Redesigning a nanobody against Piscirickettsia thioredoxin

The starting design was a 125-residue nanobody modelled against thioredoxin from Piscirickettsia. All structures and outcomes here were computed, not measured, so each effect on binding should be read as a prediction.

Target sequence: METLLCLTNENFDQTVEDNELTVVEFHADWCEPCRSFDKVFVEVAKEHADVVFAKIDTEKEVELAREFHVRSIPRLMIFKKNVVVADQTGELPFDVVNDLIKQAKSLDMSDIHQHMAKQFLS

Starting design: QVQLQESGGGLVQAGGSLRLSCAASGRTRYINAYGWFRKAPGKEREFVAAIVRIDDTTYYADSVKGRFAFSRDNAKNTVYLQMNSLKPEDTAVYYCVASFSLGRDLSDPESYYYWGQGTQVTVSS

A model of the two together, with the target as the first chain:
Amino acid sequence: METLLCLTNENFDQTVEDNELTVVEFHADWCEPCRSFDKVFVEVAKEHADVVFAKIDTEKEVELAREFHVRSIPRLMIFKKNVVVADQTGELPFDVVNDLIKQAKSLDMSDIHQHMAKQFLS
Amino acid sequence: QVQLQESGGGLVQAGGSLRLSCAASGRTRYINAYGWFRKAPGKEREFVAAIVRIDDTTYYADSVKGRFAFSRDNAKNTVYLQMNSLKPEDTAVYYCVASFSLGRDLSDPESYYYWGQGTQVTVSS
């Protein structure tokens, strides 16, 4: 099921809580790279009907953009069980976004600290 | 926005103990990790400890292992750093920090988006 939602400060928390995976793009109408990335976003969504794909308009949702420290757009975040498991800035190709989602689907939440430990010890 | 408020710093003699607290407020649901960093005059910010929200796994800098214990009270949105066997070289401003992103190096200060104001810890000889 392809789902493209417009997230606001009012529905953001419930959307992330209600779904196993939520893929969020931060964007703005004036942002040409965002418009180009929107095409990739839609195409990836077709491959993952079980995942919620949503967009946040940073011009309208200033509080959300500030709370997630969004300094550049487009920006992609993937939420799993209220945890940001992927966070990328910039226009991404299809294969990169698709791989991030596949990794998020396969991520065992009991193993998250081991991923952080690798980063910590490196 | 997430805000972090430290407390519990002060002056203590070597060998003594202090407990630092950090209260978090705002949209804290998405915080993935909390940490403590410290800054002494003339030194770079130093990683002290981190705790992962999902399972309370803790990580420590080698210089504090066995002496410091990091814990979290989810009901109060508060994290604690119990500092025992304090040494003069532990003297620093201690900063509570938070990150919502997973997969970053928890020992890197650039991994943390939210920083408290800092609390001074002074350990006299």

With each chain numbered sequentially, the binder sat as follows. In CDR1, Tyr30 lay against target Phe12, Val16, Phe68, Phe79 and Asn82 and hydrogen-bonded to Asp13, while binder Arg27 formed salt bridges with target Asp13 and Glu67. In CDR3, Phe100 rested on target Phe68, Met77 and Val84, and binder Leu102 lay between the target's Val83 to Val85 strand and its helical residues Ile112 and Met116. CDR2 covered target His113 and its neighbours. Each new design was made from the best one so far, called the template, and compared with it.

1. The short version for Phe100Lys+Leu102Ile: likely worse binding. Lys100 gave up the ring's packing against target Phe68, Met77 and Val84 and paired with target Glu67, which lost its salt bridge to binder Arg27. Ile102 no longer reached target Val83 or Val84. The design seems to have spent nonpolar contact merely to move a salt bridge from one residue to another.

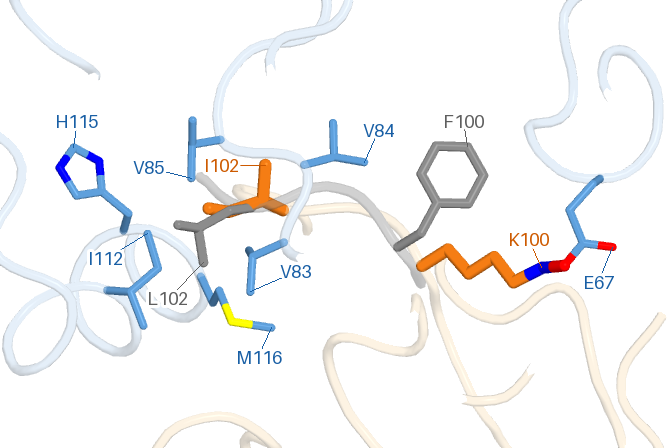
Leu102Ile and Phe100Lys near target Glu67, Val84, Val85 and Met116, with old side chains in gray, new ones in orange and target residues in blue. In every panel, a dashed line is a polar contact in that particular model; the discussion ignores those that don't recur across predictions.

2. Variant Arg53Gly+Asp105Asn, modelled against the target, showed about the same affinity. Binder Arg53 had only grazed target Asn82 and Val83, so removing its side chain probably cost little. Asn105 drew back from target Gln119, which gained a hydrogen bond from the backbone of binder Arg104. The starting design remained the template.

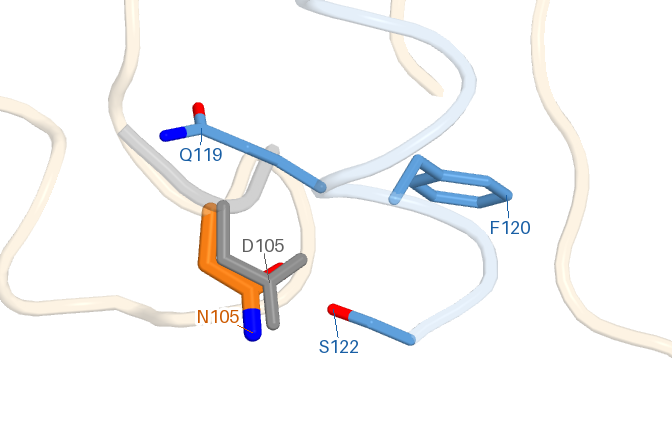
Asp105Asn beside target Gln119, Phe120 and Ser122.

3. For the Arg27Gln+Phe100Trp variant, the interface was predicted to bind far worse. No reliable pose emerged, so the new contacts were unknown. Glutamine lacks the charge that had paired binder Arg27 with target Asp13 and Glu67, and tryptophan may have been too large for the space Phe100 filled. Either replacement could have been responsible.

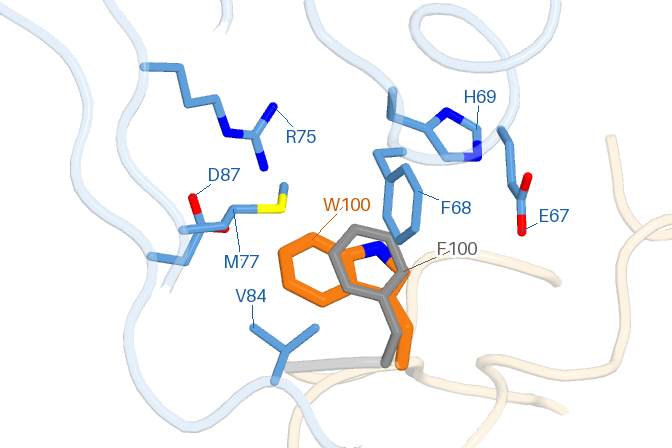
Phe100Trp among target Phe68, His69, Met77 and Val84.

4. By the model's reckoning, Asp105Trp+Tyr113Leu was a weaker binder than the template. Binder Asp105 had leaned on target Gln119, and binder Tyr113 on target His69. The variant could not be placed with confidence, so it is only a guess that the bulky indole or the loss of the tyrosine ring disturbed these contacts with the target's loops.

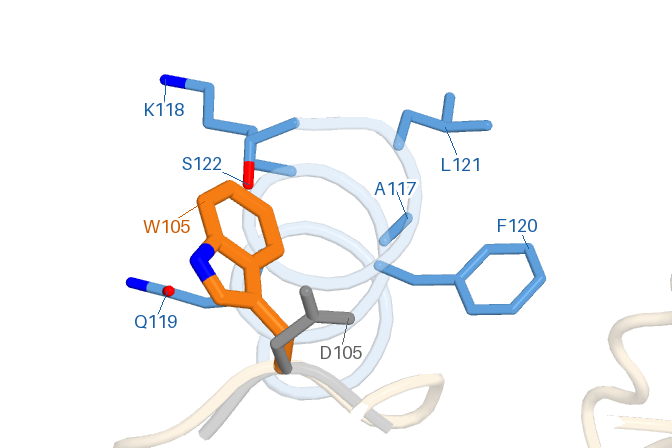
Asp105Trp, laid onto the earlier design's pose, near target Lys118, Gln119 and Phe120.

5. The short version for Arg53Trp+Leu102Gln: likely no real change in binding. Trp53 found no lasting partner. Gln102 kept target Met116 but let go of the valine strand and Ile112, and binder Phe47, Tyr59 and Leu106 also lost packing. The contacts do not explain why these losses were tolerated, and the design was not carried forward.

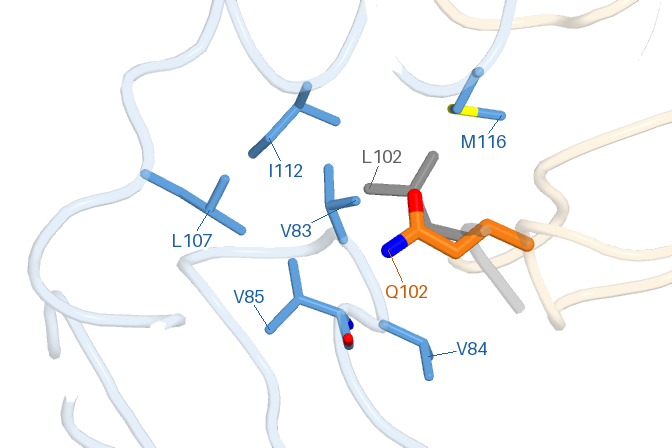
Leu102Gln with target Val83, Val84, Val85, Ile112 and Met116.

6. Variant Arg104His+Ser107Asn showed essentially no change in computed affinity. Binder Arg104 had only brushed target Asp87 and Gln119. His104 hydrogen-bonded to Gln119 through its backbone, and binder Asn107 lay on target Phe120 as the serine had. These positions appeared to tolerate an exchange of polar side chains, and the template stayed as it was.

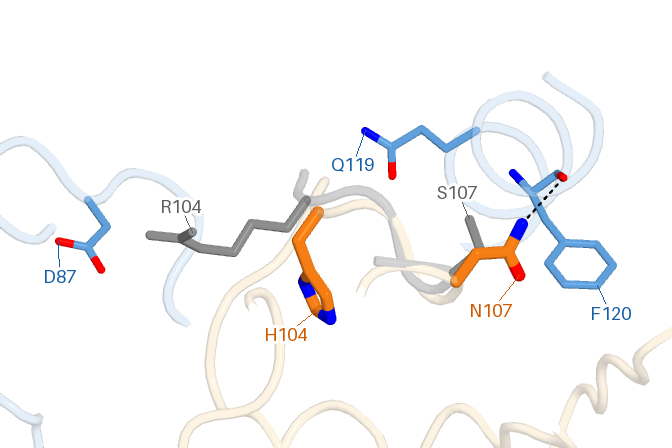
Arg104His and Ser107Asn near target Asp87, Gln119 and Phe120.

7. For the Tyr30Gly+Ser101Arg variant, the interface was expected to bind far worse, and its arrangement was uncertain. Glycine removed both the ring that had covered the patch around target Phe12 and Phe68 and the hydrogen bond to target Asp13. That loss is a plausible cause, although a long arginine might also have crowded target Val84, which Ser101 had scarcely met.

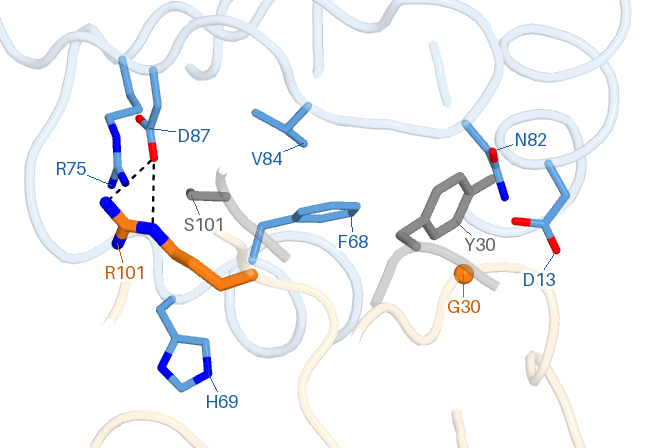
Tyr30Gly and Ser101Arg with target Asp13, Phe68, Val84 and Asp87.

8. By the model's reckoning, Tyr30Leu+Ser107Thr was a far weaker binder than the template. It yielded no trustworthy pose. Serine to threonine beside target Phe120 is a mild change, so suspicion falls on binder position 30. Leucine is nonpolar, but it offers neither a flat ring for the target's phenylalanines nor a hydrogen-bond donor for its Asp13.

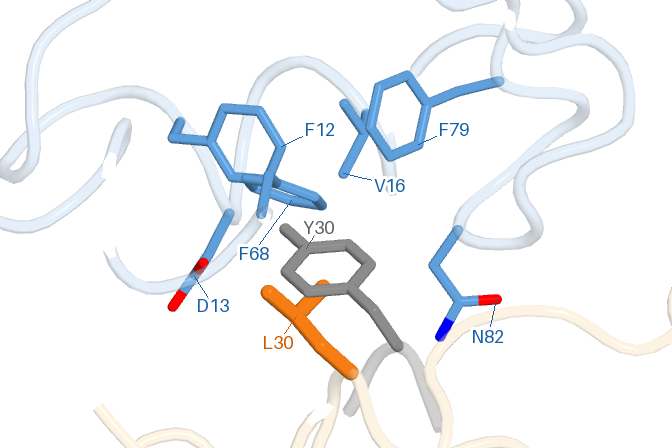
Tyr30Leu among target Phe12, Asp13, Val16, Phe68 and Phe79.

9. The short version for Arg29Leu+Arg53Lys+Phe100Trp: likely worse binding. The complex was too uncertain for its contacts to be read. Binder Arg29 had rested on target Asp13, while Arg53 had been marginal. As in design 3, Trp100 accompanied a loss, which suggests a poor fit against target Phe68, Met77 and Val84, though it was never tested alone.

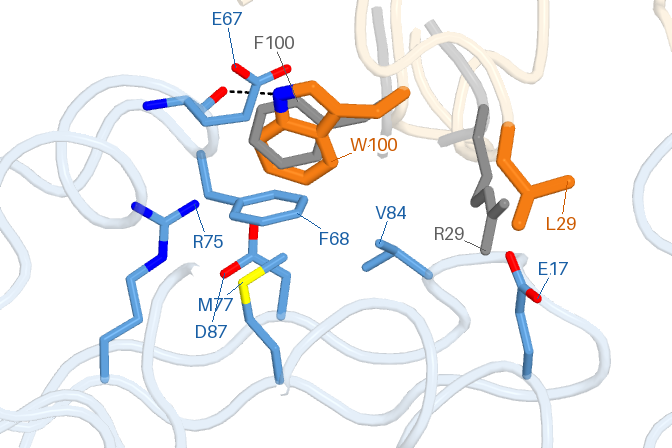
Phe100Trp and Arg29Leu with target Glu17, Phe68, Met77 and Val84.

10. Variant Tyr30His+Asn32Gly, modelled against the target, lost affinity. His30 kept the hydrogen bond to target Asp13 and added another to the backbone of Asn82, but it fell short of target Phe68 and Phe79. Binder position 32 stayed marginal, and binder Phe100 exchanged packing on target Val84 for a backbone hydrogen bond. The added polar contacts apparently could not make up for the reach of the larger ring.

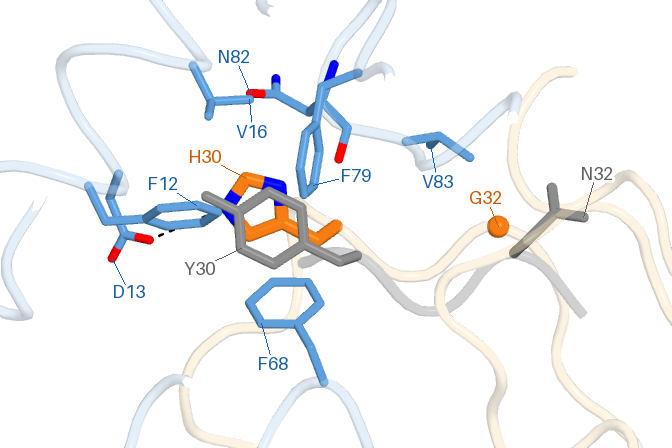
Tyr30His and Asn32Gly near target Asp13, Phe68, Phe79, Asn82 and Val83.

11. For the Arg29Gly+Leu102Arg+Leu106His variant, the predicted interface bound far worse. No dependable placement was found. Both binder leucines had touched target Met116, and Leu102 had also lain along the valine strand, where a charged group would be costly to bury. Gly29 may also have loosened CDR1, but the effects could not be separated.

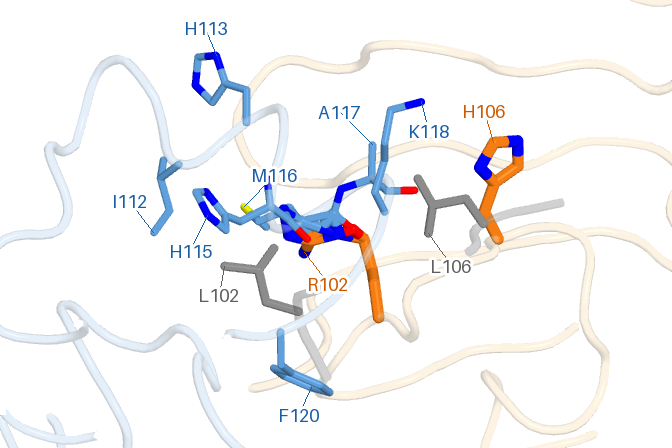
Leu102Arg and Leu106His beside target Ile112, His115, Met116 and Phe120.

12. By the model's reckoning, Leu102Tyr+Tyr113His was a far stronger binder than the template, and it took over that role. Tyr102 kept target Val85 and Ile112, reached on to Leu107 and Met109, and formed a backbone-to-backbone hydrogen bond with target Val84. The backbones of binder His113 and Val2 bonded to target His69 and Glu67 respectively, although binder Arg27 lost its salt bridge to Glu67. The gain plausibly came from a ring reaching fresh nonpolar surface together with better backbone pairing.

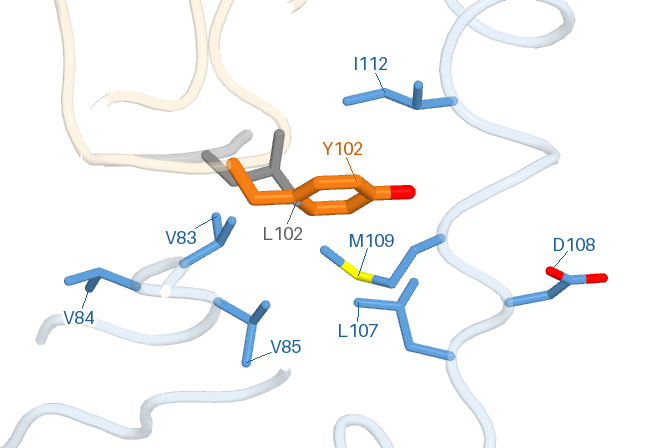
Leu102Tyr with target Val84, Val85, Leu107, Met109 and Ile112.

13. The short version for Val52Ile+Tyr102Leu: likely worse binding. Ile52 added packing against target His113 and Met116. The restored Leu102 kept the backbone bond to target Val84 but lost Leu107 and Met109. This suggests that the tyrosine's reach mattered beyond the backbone bond, although Ile52 may have shared in the loss.

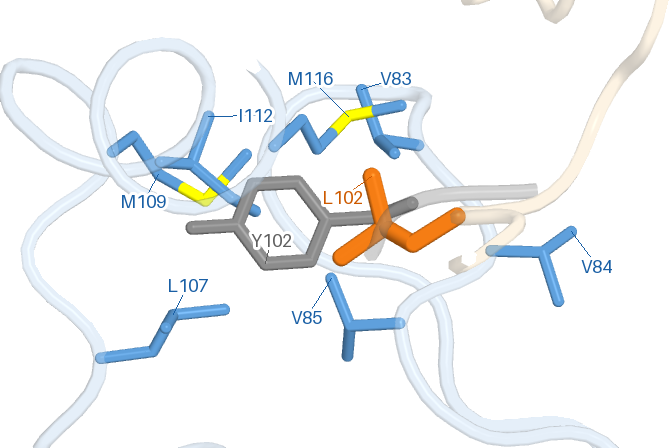
Tyr102Leu with target Val84, Val85, Leu107, Met109 and Ile112.

14. Variant Arg53Lys+Ile54Arg+Ser101Met showed a gain in computed affinity and became the template. Where Ser101 had hardly met the target, Met101 stretched along its Val84, Val85, Ala86 and Asp87. Lys53 made no stable contact, and Arg54 kept the isoleucine's contact with target Met109 while coming close to the like charge of target Lys81. The methionine's new packing was therefore the likeliest source of the gain, though no design isolated it.

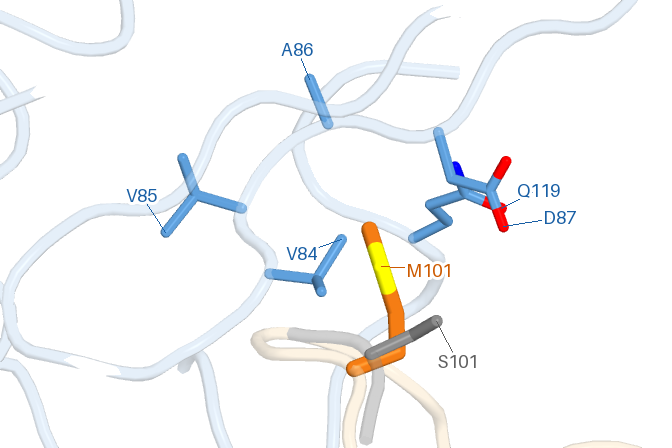
Ser101Met alongside target Val84, Val85, Ala86 and Asp87.

15. For the Met101Asp+Tyr102Trp+Arg104Leu variant, the interface was predicted to bind worse. Asp101 lost most of the strand packing and put a negative charge beside target Asp87, and binder Phe100 lost the backbone bond it made to target Val84 in the template. Trp102 packed broadly, still reaching target Leu107 and Met109, and Leu104 stayed peripheral. The aspartate looked the most damaging, so the value of Trp102 remained open.

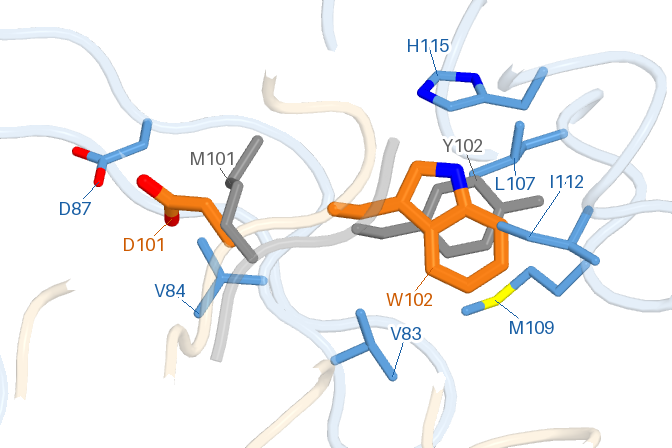
Tyr102Trp and Met101Asp near target Val84, Asp87, Leu107 and Met109.

16. By the model's reckoning, Phe100Arg+Gly103Glu+Ser107Tyr was a far weaker binder than the template. Arg100 hydrogen-bonded to target His69 and the backbone of Glu67 and Phe68, but it stopped packing against target Met77 and Val84 and approached the positive Arg75. Glu103 found no steady partner and may have restricted a loop that glycine had left flexible. Tyr107 gained contact with target Met116 and Phe120, evidently too little to compensate.

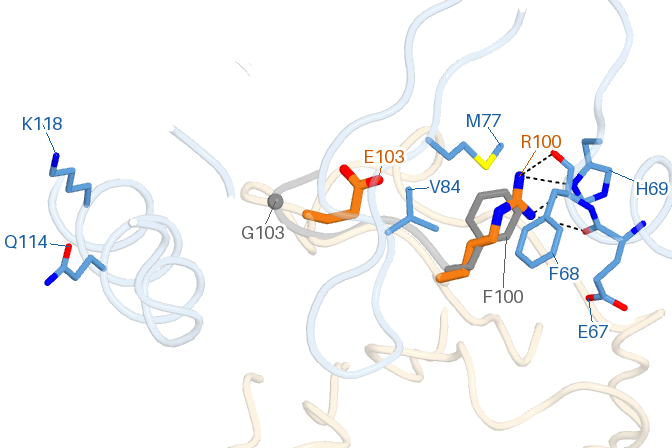
Phe100Arg and Gly103Glu with target Glu67, Phe68, His69, Met77 and Lys118.

17. The short version for Arg29His+Asn32Phe: likely worse binding. In the template, binder Arg29 lay on target Asp13 and formed a salt bridge with Glu17, whereas His29 left both for target Asn82. Phe32 touched target Val83 just as the asparagine had. Losing a positive charge beside this acidic helix is the simplest reading.

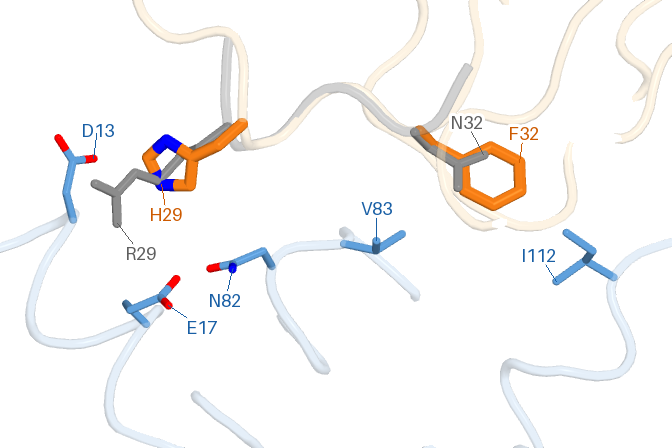
Arg29His and Asn32Phe near target Asp13, Glu17, Asn82 and Val83.

18. Variant Arg29Val+Tyr102Val, modelled against the target, showed a large loss in affinity. Val29 also gave up target Asp13 and Glu17. Val102 touched target Val83, Val85 and Ile112 but lost Leu107, Met109 and the backbone bond to Val84, and binder Met101 slipped off target Val85. The short, branched side chains seem to have weakened separate parts of the interface at once.

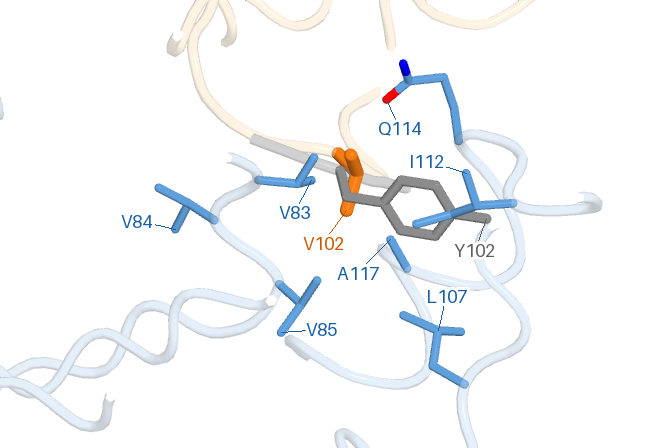
Tyr102Val with target Val83, Val84, Val85, Leu107 and Ile112.

The best design overall was design 14, which carried Arg53Lys+Ile54Arg+Ser101Met+Leu102Tyr+Tyr113His. It was predicted to bind far better than the starting design, and its interface was modelled with confidence.

Final design: QVQLQESGGGLVQAGGSLRLSCAASGRTRYINAYGWFRKAPGKEREFVAAIVKRDDTTYYADSVKGRFAFSRDNAKNTVYLQMNSLKPEDTAVYYCVASFMYGRDLSDPESYHYWGQGTQVTVSS

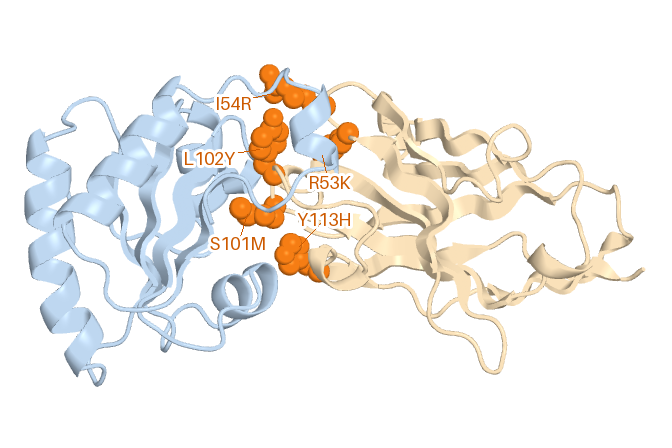
The whole final complex, with the target in pale blue, the binder in pale orange and the side chains that differ from the start as orange spheres.

The predictions favor a binder that covers the target's Val83 to Asp87 strand and the nonpolar surfaces on either side. Because replacements always came in groups, the preference at each position is an inference. In CDR3, the favored arrangement is phenylalanine at 100 against target Phe68 and Met77, a long nonpolar side chain such as methionine at 101 along the strand, and tyrosine at 102 reaching target Leu107 and Met109, with the backbones of 100 and 102 bonded to target Val84. In CDR1, it is tyrosine at 30, combining aromatic packing with a hydrogen bond to target Asp13, and arginines at 27 and 29 facing target Asp13, Glu17 and Glu63.

The predictions weigh against shrinking binder position 30, putting a positive charge or tryptophan at 100, placing an acid at 101, exchanging Tyr102 for a small aliphatic residue, or removing the CDR1 arginines. Binder positions 53, 104, 105 and 107 accepted some replacements with little predicted effect. New hydrogen bonds or salt bridges did not rescue the designs that gave up aromatic packing at 30 or 100, so the favored course is to keep those rings and extend the nonpolar contact beside them.